User: My target is the glycine cleavage system protein GcvH from Syntrophomonadaceae: MYIPEELLYDKNNYWVKVMGEEVLIGLTEYGQSTTGDILYLELVPEDTVLPRGEQFGSIESGKWVGQLTAPVSGVVVERNRDIEASPRQVNAHPYEQGWLVRVKLIDPGELESLMGAADYTRWVEEQIRLDEEDEVAL
The starting minibinder is: MSEAARLIIESNRLIRKYLKKHPEYRRYYRHYQRRQFKQKLKADRNAEFSPLEVRQLRVYHRHILRIIREYILQ

Co-folded model of the target and the binder:
């Protein structure tokens, strides 16, 4: 599993690349893998104000339908129009062409609550272990 | 019992019965929210699920049935 050392991460499987007062946001390799092959993806337009935890898009695959939720608060300065036309780029190149939005930060202090690569790796490995061990009948 | 609860229970039963013993299929049914839904139901049998969560559970359940049909049952 590939988890770049220079990025920040949250427990919803977004990566965050810090670029001064802006960040780039995408789904991790783990995040896109568990979502499945993306059939449809829609992103909010530029100039949208995003409070942390609020929806910035929607995603649909063969096994999942969901909302994309903001890992940090900011204003959308650019959405990736290429992946709206070609959503499988998120699956194929999640850290590169598969980025979702670029955001100007409202609250840079929120970055302090994100995980580095080592902590995110431990989190992902634990989620995989718990899922493999969770076979109790309900 | 709610539709959400039935979908969670049935998907879990199907995975245990047909898919768990096949590690090669794990990538097809793995989803990071699967355990969270199970835990929510386990903590409160009367838990409410949003319309989006119900749709997510329906889509996931259909996917589990498809995997079983395509790879387990001929």
């Amino acid at each position: 599993m590939y988890i770049p050392e220079e990025l920040l991460y949250d427990k919803n499987n977004y990566w965050v690349k810090v670029m001064g007062e802006e960040v780039l946001i995408g789904l991790t390799e783990y995040g896109q893998s568990t979502t499945g092959d993306i059939l449809y993806l829609e992103l909010v337009p530029e100039d949208t104000v995003l409070p942390r935890g609020e929806q910035f898009g929607s995603i649909e695959s063969g096994k999942w339908v969901g909302q994309l939720t903001a890992p940090v608060s900011g204003v959308v300065v650019e959405r990736n129009r290429d992946i709206e036309a070609s959503p499988r780029q998120v699956n194929a190149h999640p850290y590169e062409q598969g980025w979702l939005v670029r955001v100007k930060l409202i609250d840079p202090g929120e970055l302090e609550s994100l995980m580095g690569a080592a902590d995110y790796t431990r989190w992902v490995e634990e989620q995989i272990r718990l899922d493999e061990e969770d076979e109790v009948a309900l | 019992m709610s539709e959400a609860a039935r979908l969670i229970i049935e998907s879990n039963r199907l995975i245990r019965k047909y898919l768990k013993k096949h590690p090669e299929y794990r990538r097809y049914y793995r989803h990071y929210q699967r355990r969270q839904f199970k835990q929510k139901l386990k903590a409160d049998r009367n838990a409410e699920f949003s319309p989006l969560e119900v749709r997510q559970l329906r889509v996931y359940h259909r996917h589990i049935l498809r995997i079983i049909r395509e790879y387990i049952l001929q």
How does it sit?

Expert: All structures and binding effects here are computed predictions, not measurements. Binder helices 3 and 4 gather around the target's K63, W64 and V65. The binder's R26, R35 and K38 form salt bridges with E132, D131 and D134 in the target's acidic C-terminal helix, while binder helix 1 meets the tail ending in L138.

User: Does a candidate with K21R, H31R and Y60L bind more or less avidly than the start?

Expert: Far less avidly, by prediction, so the start remains the working design. Binder H31 packs on target W64, Y60 grazes target K63, and K21 has no steady contact. The candidate has no reliable pose, leaving the cause unclear.

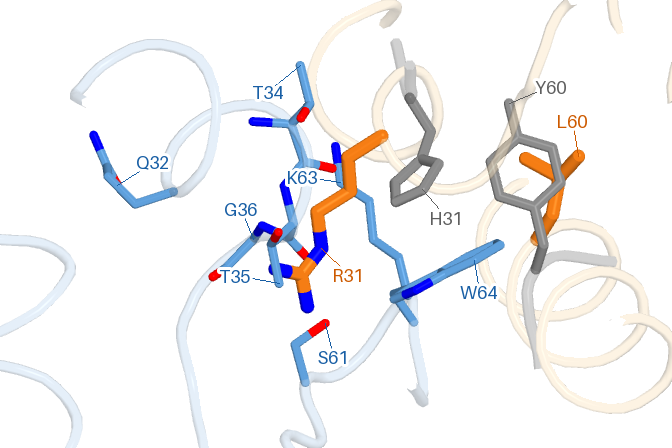
H31R and Y60L overlaid on the earlier pose near target K63 and W64, with old side chains gray, new ones orange and target residues blue. Only one of the repeated predictions is pictured each time, with dashes for its possible hydrogen bonds; only those that persist from model to model count as bonds in the text.

User: Do R45K and L52K improve binding?

Expert: No, predicted binding declines sharply. Binder R45 only brushes target L138, while L52 rests on target Q67. Lysine may suit that packing role poorly, but no dependable pose emerges to check this.

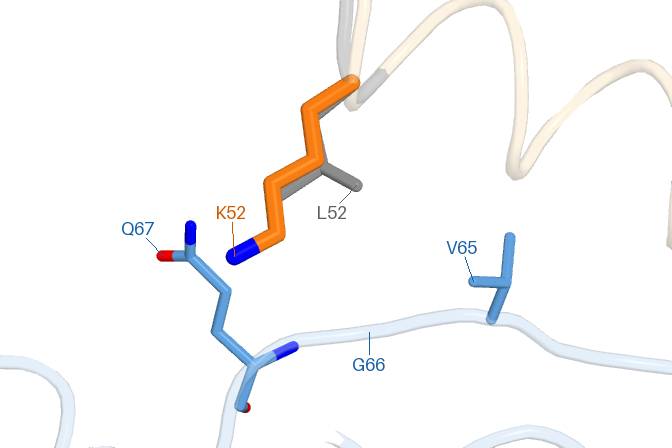
L52K overlaid on the earlier pose beside target V65, G66 and Q67.

User: What is the expected effect of K20R with F37L?

Expert: They are expected to enhance binding greatly, and both enter the working design. In a binder loop, K20 merely packs on target E135, whereas R20 hydrogen-bonds to the backbone of E135 and L138. Binder N12, I15 and R16 also settle against L138, replacing I9, while L37 largely releases target W64. Arginine's several hydrogen-bond donors plausibly secure the tail, though neither mutation is tested alone.

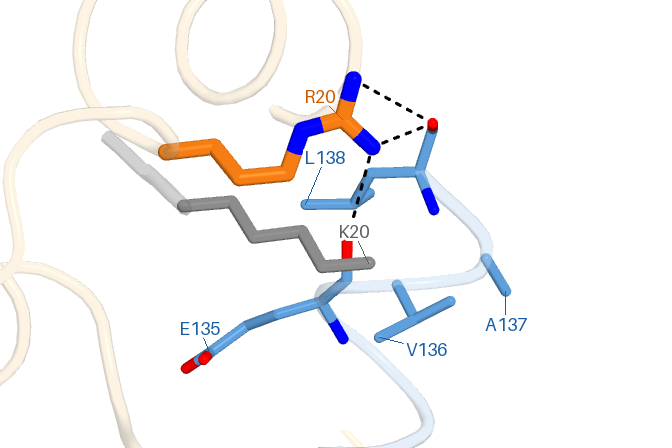
K20R beside target residues E135 to L138.

User: Is binding more or less avid with R27E and R34F?

Expert: Less avid in the model, so neither is kept. Binder position 27 retains its backbone hydrogen bond to target K63, and 34 still packs on target W64. However, binder N12, I15 and R16 lose target L138. Shedding two positive charges may also hurt against this acidic target.

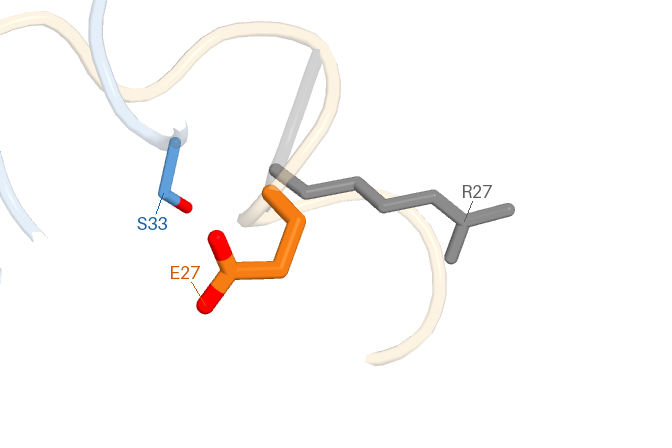
R27E near target S33.

User: Is there any improvement from R20M, R30Q and L52A?

Expert: No, computed binding falls steeply. Binder M20 packs on the tail without arginine's hydrogen bonds. In the loop before helix 3, neutral Q30 loses R30's salt bridge to target E135, and A52 no longer reaches target Q67. Any of these losses could matter.

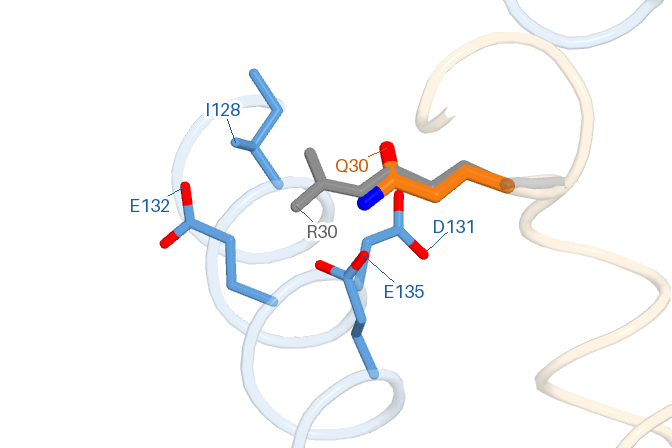
R30Q near target D131, E132 and E135.

User: What should I expect from R34K, K38R, Q39D and Y60F?

Expert: They are expected to diminish binding greatly. Binder K34 still touches target W64, and R38 keeps the salt bridge to target D134 but loses the packing there. F60 retains target W64 but not K63, and position 39 has no steady contact either way. These modest shifts hardly explain so large a drop.

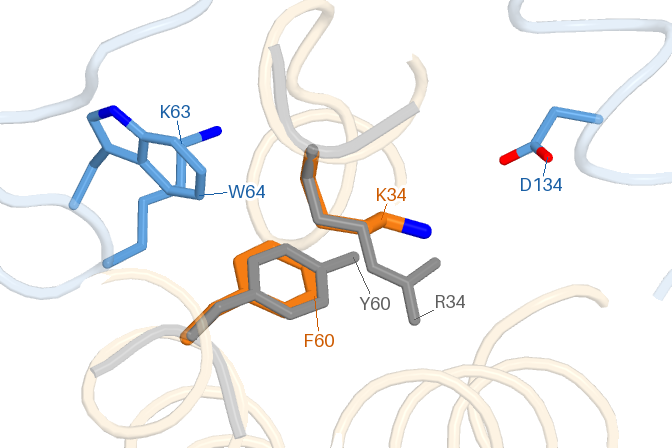
Y60F and R34K near target K63, W64 and D134.

User: Do R27E, Q33G and L52F make it bind more or less avidly?

Expert: Less avidly, the model suggests. Binder F52 extends leucine's contact with target Q67 to V65 and G66, and E27 keeps its backbone bond. But G33 gives up glutamine's hydrogen bond and most of its packing on target W64, and binder R20 and R30 lose bonds to target E135. Those losses may outweigh the broader packing.

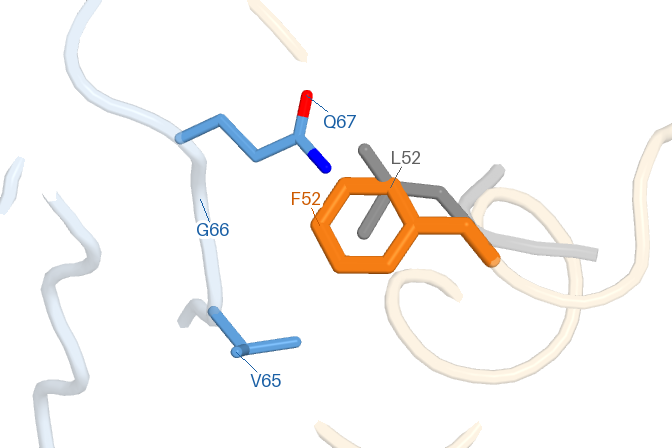
L52F beside target V65, G66 and Q67.

User: Does binding improve with Y32P, E48V and Y60F?

Expert: Yes, predicted binding improves, and all three join the working design. At the start of binder helix 3, P32 trades tyrosine's hydrogen bond to target N13 for packing on target T34. Proline often suits a helix's first turn and may steady this one. F60 packs on target K63 and W64 as tyrosine does, and position 48 stays out of steady contact. The credit cannot be divided.

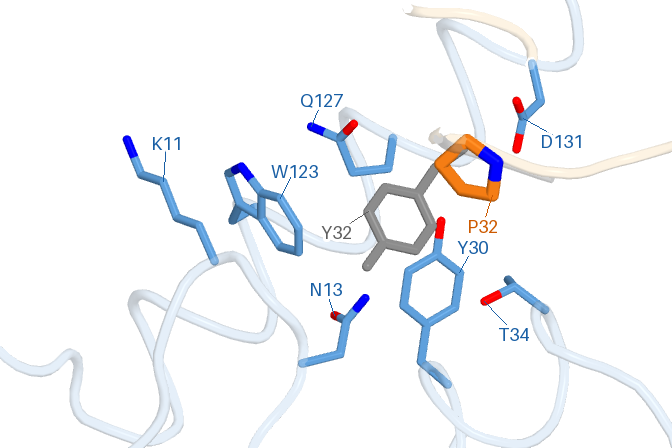
Y32P near target N13, Y30 and T34.

User: What effect is expected from R34K, L52D and F60Y?

Expert: A large loss of binding is expected, with no trustworthy pose. In the working design, all three positions pack along the target's K63 to Q67 stretch. Each replacement is charged or polar, and aspartate seems a particularly poor substitute for leucine, but that is inference.

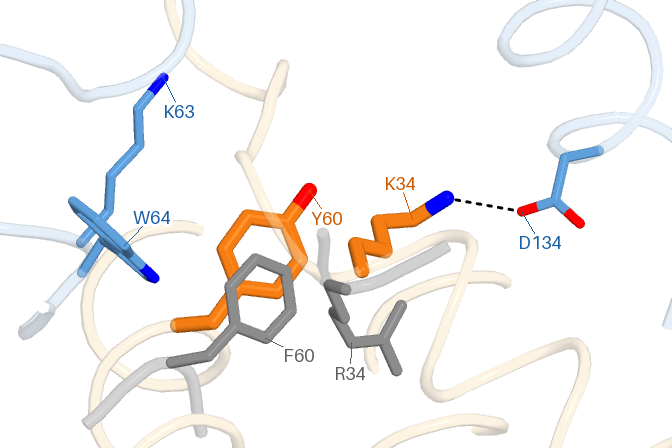
F60Y and R34K near target K63, W64 and D134.

User: Is a candidate with R35K, Q56L and F60A more or less avid?

Expert: Much less avid by prediction, and it cannot be placed with confidence. Binder R35 normally bonds to both Q127 and D131 of the target, which lysine may struggle to match. Leucine cannot supply Q56's hydrogen bond to the target's V65 backbone, and alanine removes F60's ring from target K63 and W64.

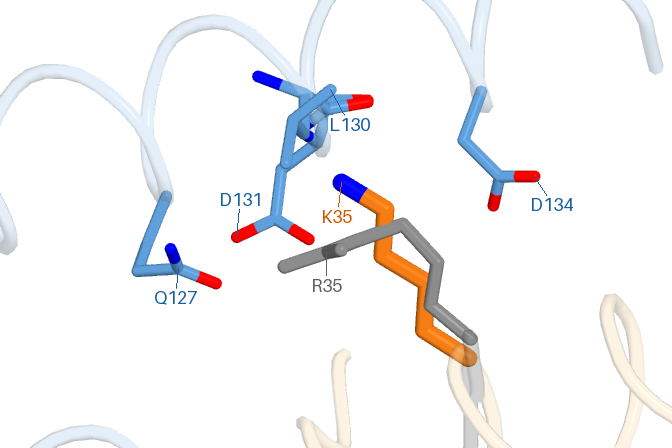
R35K overlaid on the earlier pose near target Q127, L130, D131 and D134.

User: Do R34F and L52F improve on the working design?

Expert: No, modeled binding declines. Binder F52 again spreads over target V65 to Q67, and F34 stays on target W64. Yet binder I15, R16 and R20 lose contacts with target L138, as other tail contacts form. Both R34F candidates so far rearrange the tail, hinting that R34 matters beyond its packing.

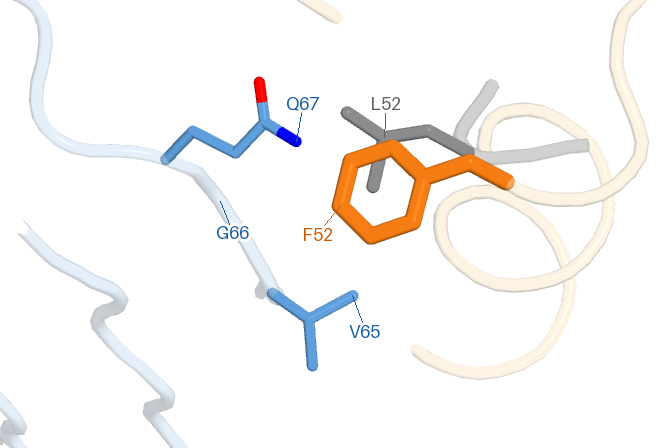
L52F next to target V65, G66 and Q67.

User: What is the expected effect of R30I and F60Y?

Expert: They are expected to diminish binding. Binder I30 keeps the backbone bond to target K63 and packing on target D131, but cannot form a salt bridge with E135. Y60 touches target W64 but loses K63. New contacts from binder R26 and Y29 to target E135 apparently do not compensate.

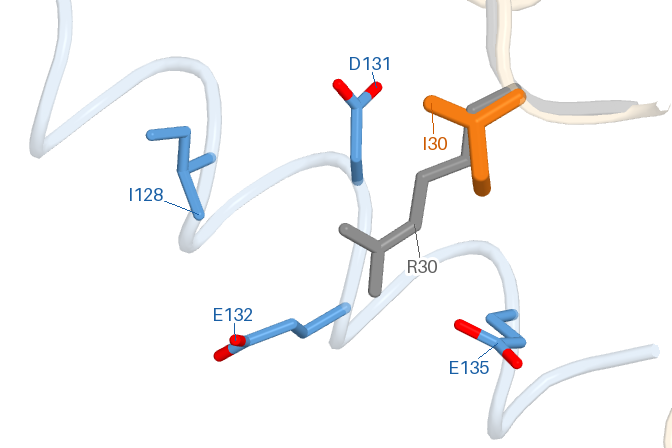
R30I near target D131, E132 and E135.

User: Is binding more or less avid with R20Q, R26P, R30K and L52Q?

Expert: Far less avid, as computed. Binder Q20 loses the tail hydrogen bonds, while P26 and K30 both lose salt bridges to target E135. Proline may also disturb helix 2. K30 gains a hydrogen bond to the target's D131 backbone and Q52 one to target Q67, seemingly too little in exchange.

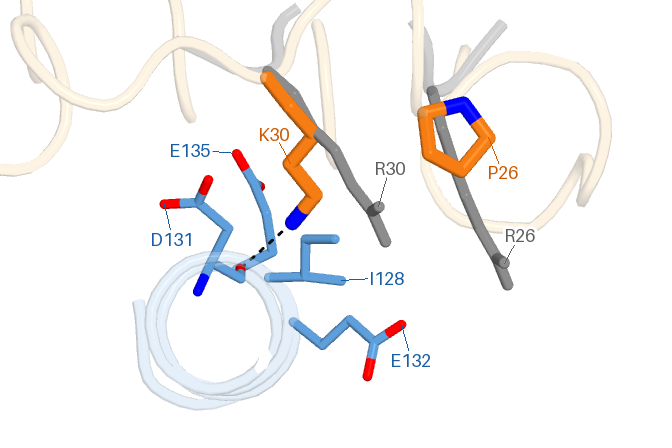
R30K and R26P near target D131, E132 and E135.

User: Do H31Y and K38R bring an improvement?

Expert: No, predicted binding declines sharply. Binder Y31 keeps histidine's packing on target W64 and adds a hydrogen bond to the target's K63 backbone, while R38 retains the bridge to target D134. But binder R27 and R30 lose their backbone bonds to K63, and Q33 its bond to W64. The larger ring may displace its neighbors.

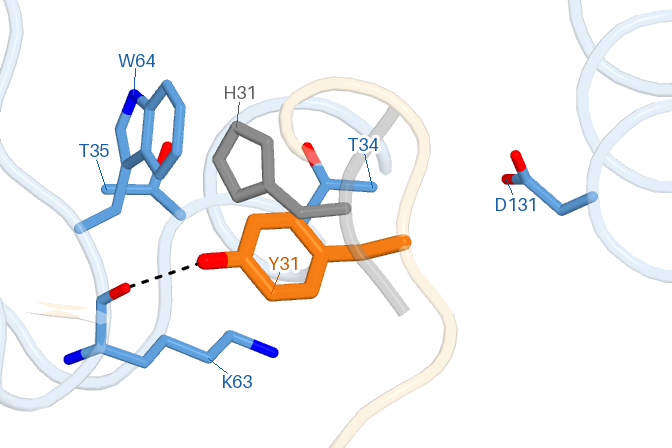
H31Y near target T34, K63 and W64.

User: What should I expect from N12F, R26Y, R30F and Q33V?

Expert: Much weaker binding is expected, and no convincing pose appears. The new side chains cannot reproduce the salt bridges from binder R26 and R30 to target E135, or Q33's hydrogen bond to target W64. N12F also adds bulk beside target L138. Which matters most is unresolved.

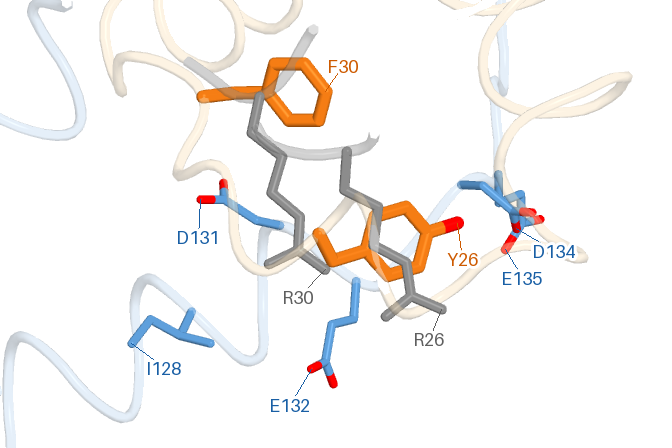
R30F and R26Y near target D131, E132 and E135.

User: Do K21D, L52F, I67V and R69F give more or less avid binding?

Expert: More avid, by prediction, and the working design takes all four. In binder helix 4, F52 covers target V65, G66 and Q67, where leucine reaches only Q67. Binder Y29 gains a hydrogen bond to target E135. Positions 21, 67 and 69 make no steady contact before or after. The broader packing may help, but L52F also appears in two losing candidates, so its value could depend on its companions.

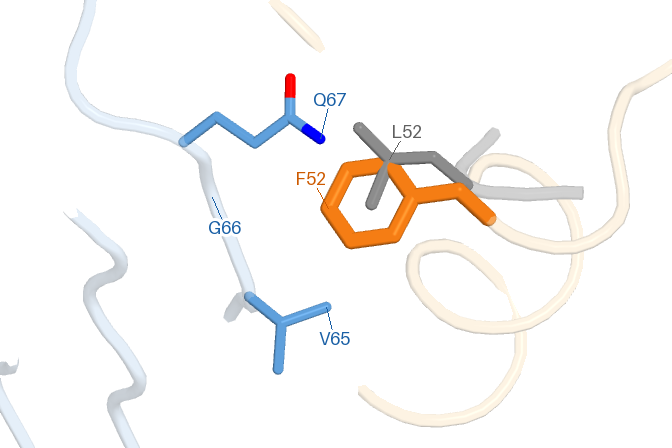
L52F alongside target V65, G66 and Q67.

User: Does binding improve with D21R and F60L?

Expert: No, it declines greatly in the model. Binder position 21 stays clear of the target, and L60 touches target K63 and W64 just as F60 does, while binder H31 shifts from K63 toward target T34 and W64. An aromatic ring may fit better at 60, but the contacts do not account for the size of the loss.

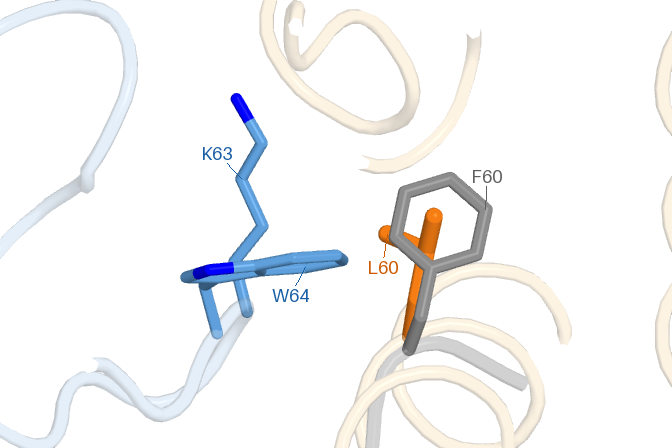
F60L beside target K63 and W64.

User: What effect is expected from S11R, R20K, R34F and F60Y?

Expert: They are expected to diminish binding greatly. Binder R11 gains a salt bridge to target E135, but K20 only skims the tail that arginine bonds to. F34 stays on target W64, and Y60 loses target K63. Positive charge alone seems insufficient at 20.

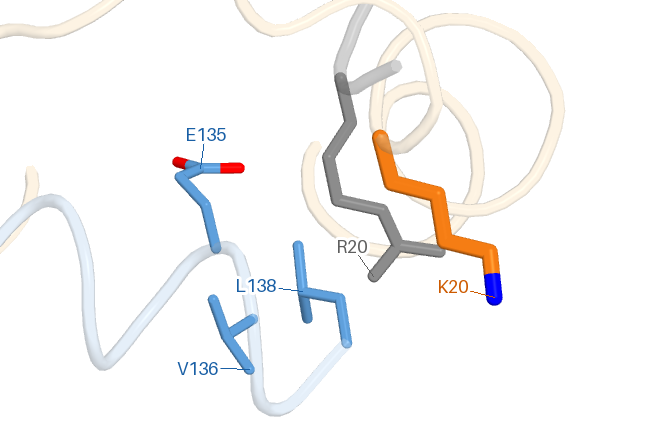
R20K near target E135, V136 and L138.

User: Is a candidate with R20F and H63K more or less avid?

Expert: Far less avid, according to the prediction. Binder F20 packs on target E135 and L138 but cannot hydrogen-bond to their backbone, and binder I15 loses L138. Lysine at binder position 63 keeps histidine's contacts with target G62 and K63, though it brings like charges together. Either mutation could contribute.

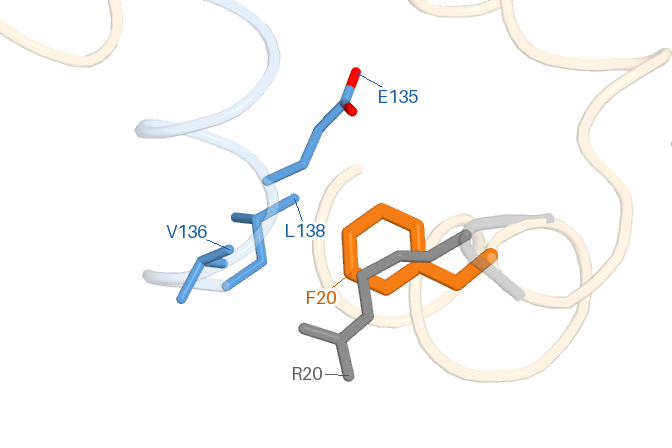
R20F near target E135, V136 and L138.

User: Which design is best overall, and what does this target want?

Expert: The best carries K20R, K21D, Y32P, F37L, E48V, L52F, Y60F, I67V and R69F. It has a confidently modeled interface and is predicted to bind far better than the start: MSEAARLIIESNRLIRKYLRDHPEYRRYYRHPQRRQLKQKLKADRNAVFSPFEVRQLRVFHRHILRVIFEYILQ

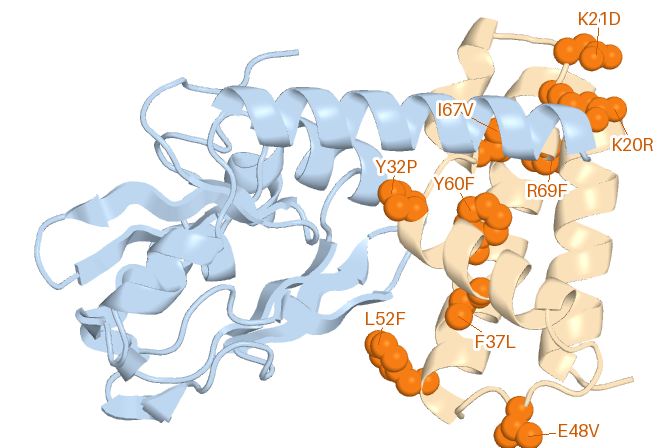
The final complex, with the target pale blue, the binder pale orange and side chains that differ from the start as orange spheres.

Expert: Since mutations always come in groups, preferences at single positions are inferences. Against the target's acidic helix and tail, the predictions favor basic side chains that make specific bonds: binder R20 to the backbone of E135 and L138, R30 to E135, R35 to Q127 and D131, and K38 to D134. Binder N12, I15 and R16 pack around the target's terminal leucine.

Around target K63 to Q67, they favor close packing held by hydrogen bonds. Binder H31, R34 and V59 surround W64, Q33 and Q56 supply polar anchors, and phenylalanines at 52 and 60 offer broad nonpolar faces. Proline fits at binder position 32, against target T34.

They disfavor replacing binder R20, R30 or R34, even with lysine, enlarging H31 or K38, making 52 small or polar, and removing the aromatic ring at 60. A new contact is best judged alongside the bonds its neighbors lose.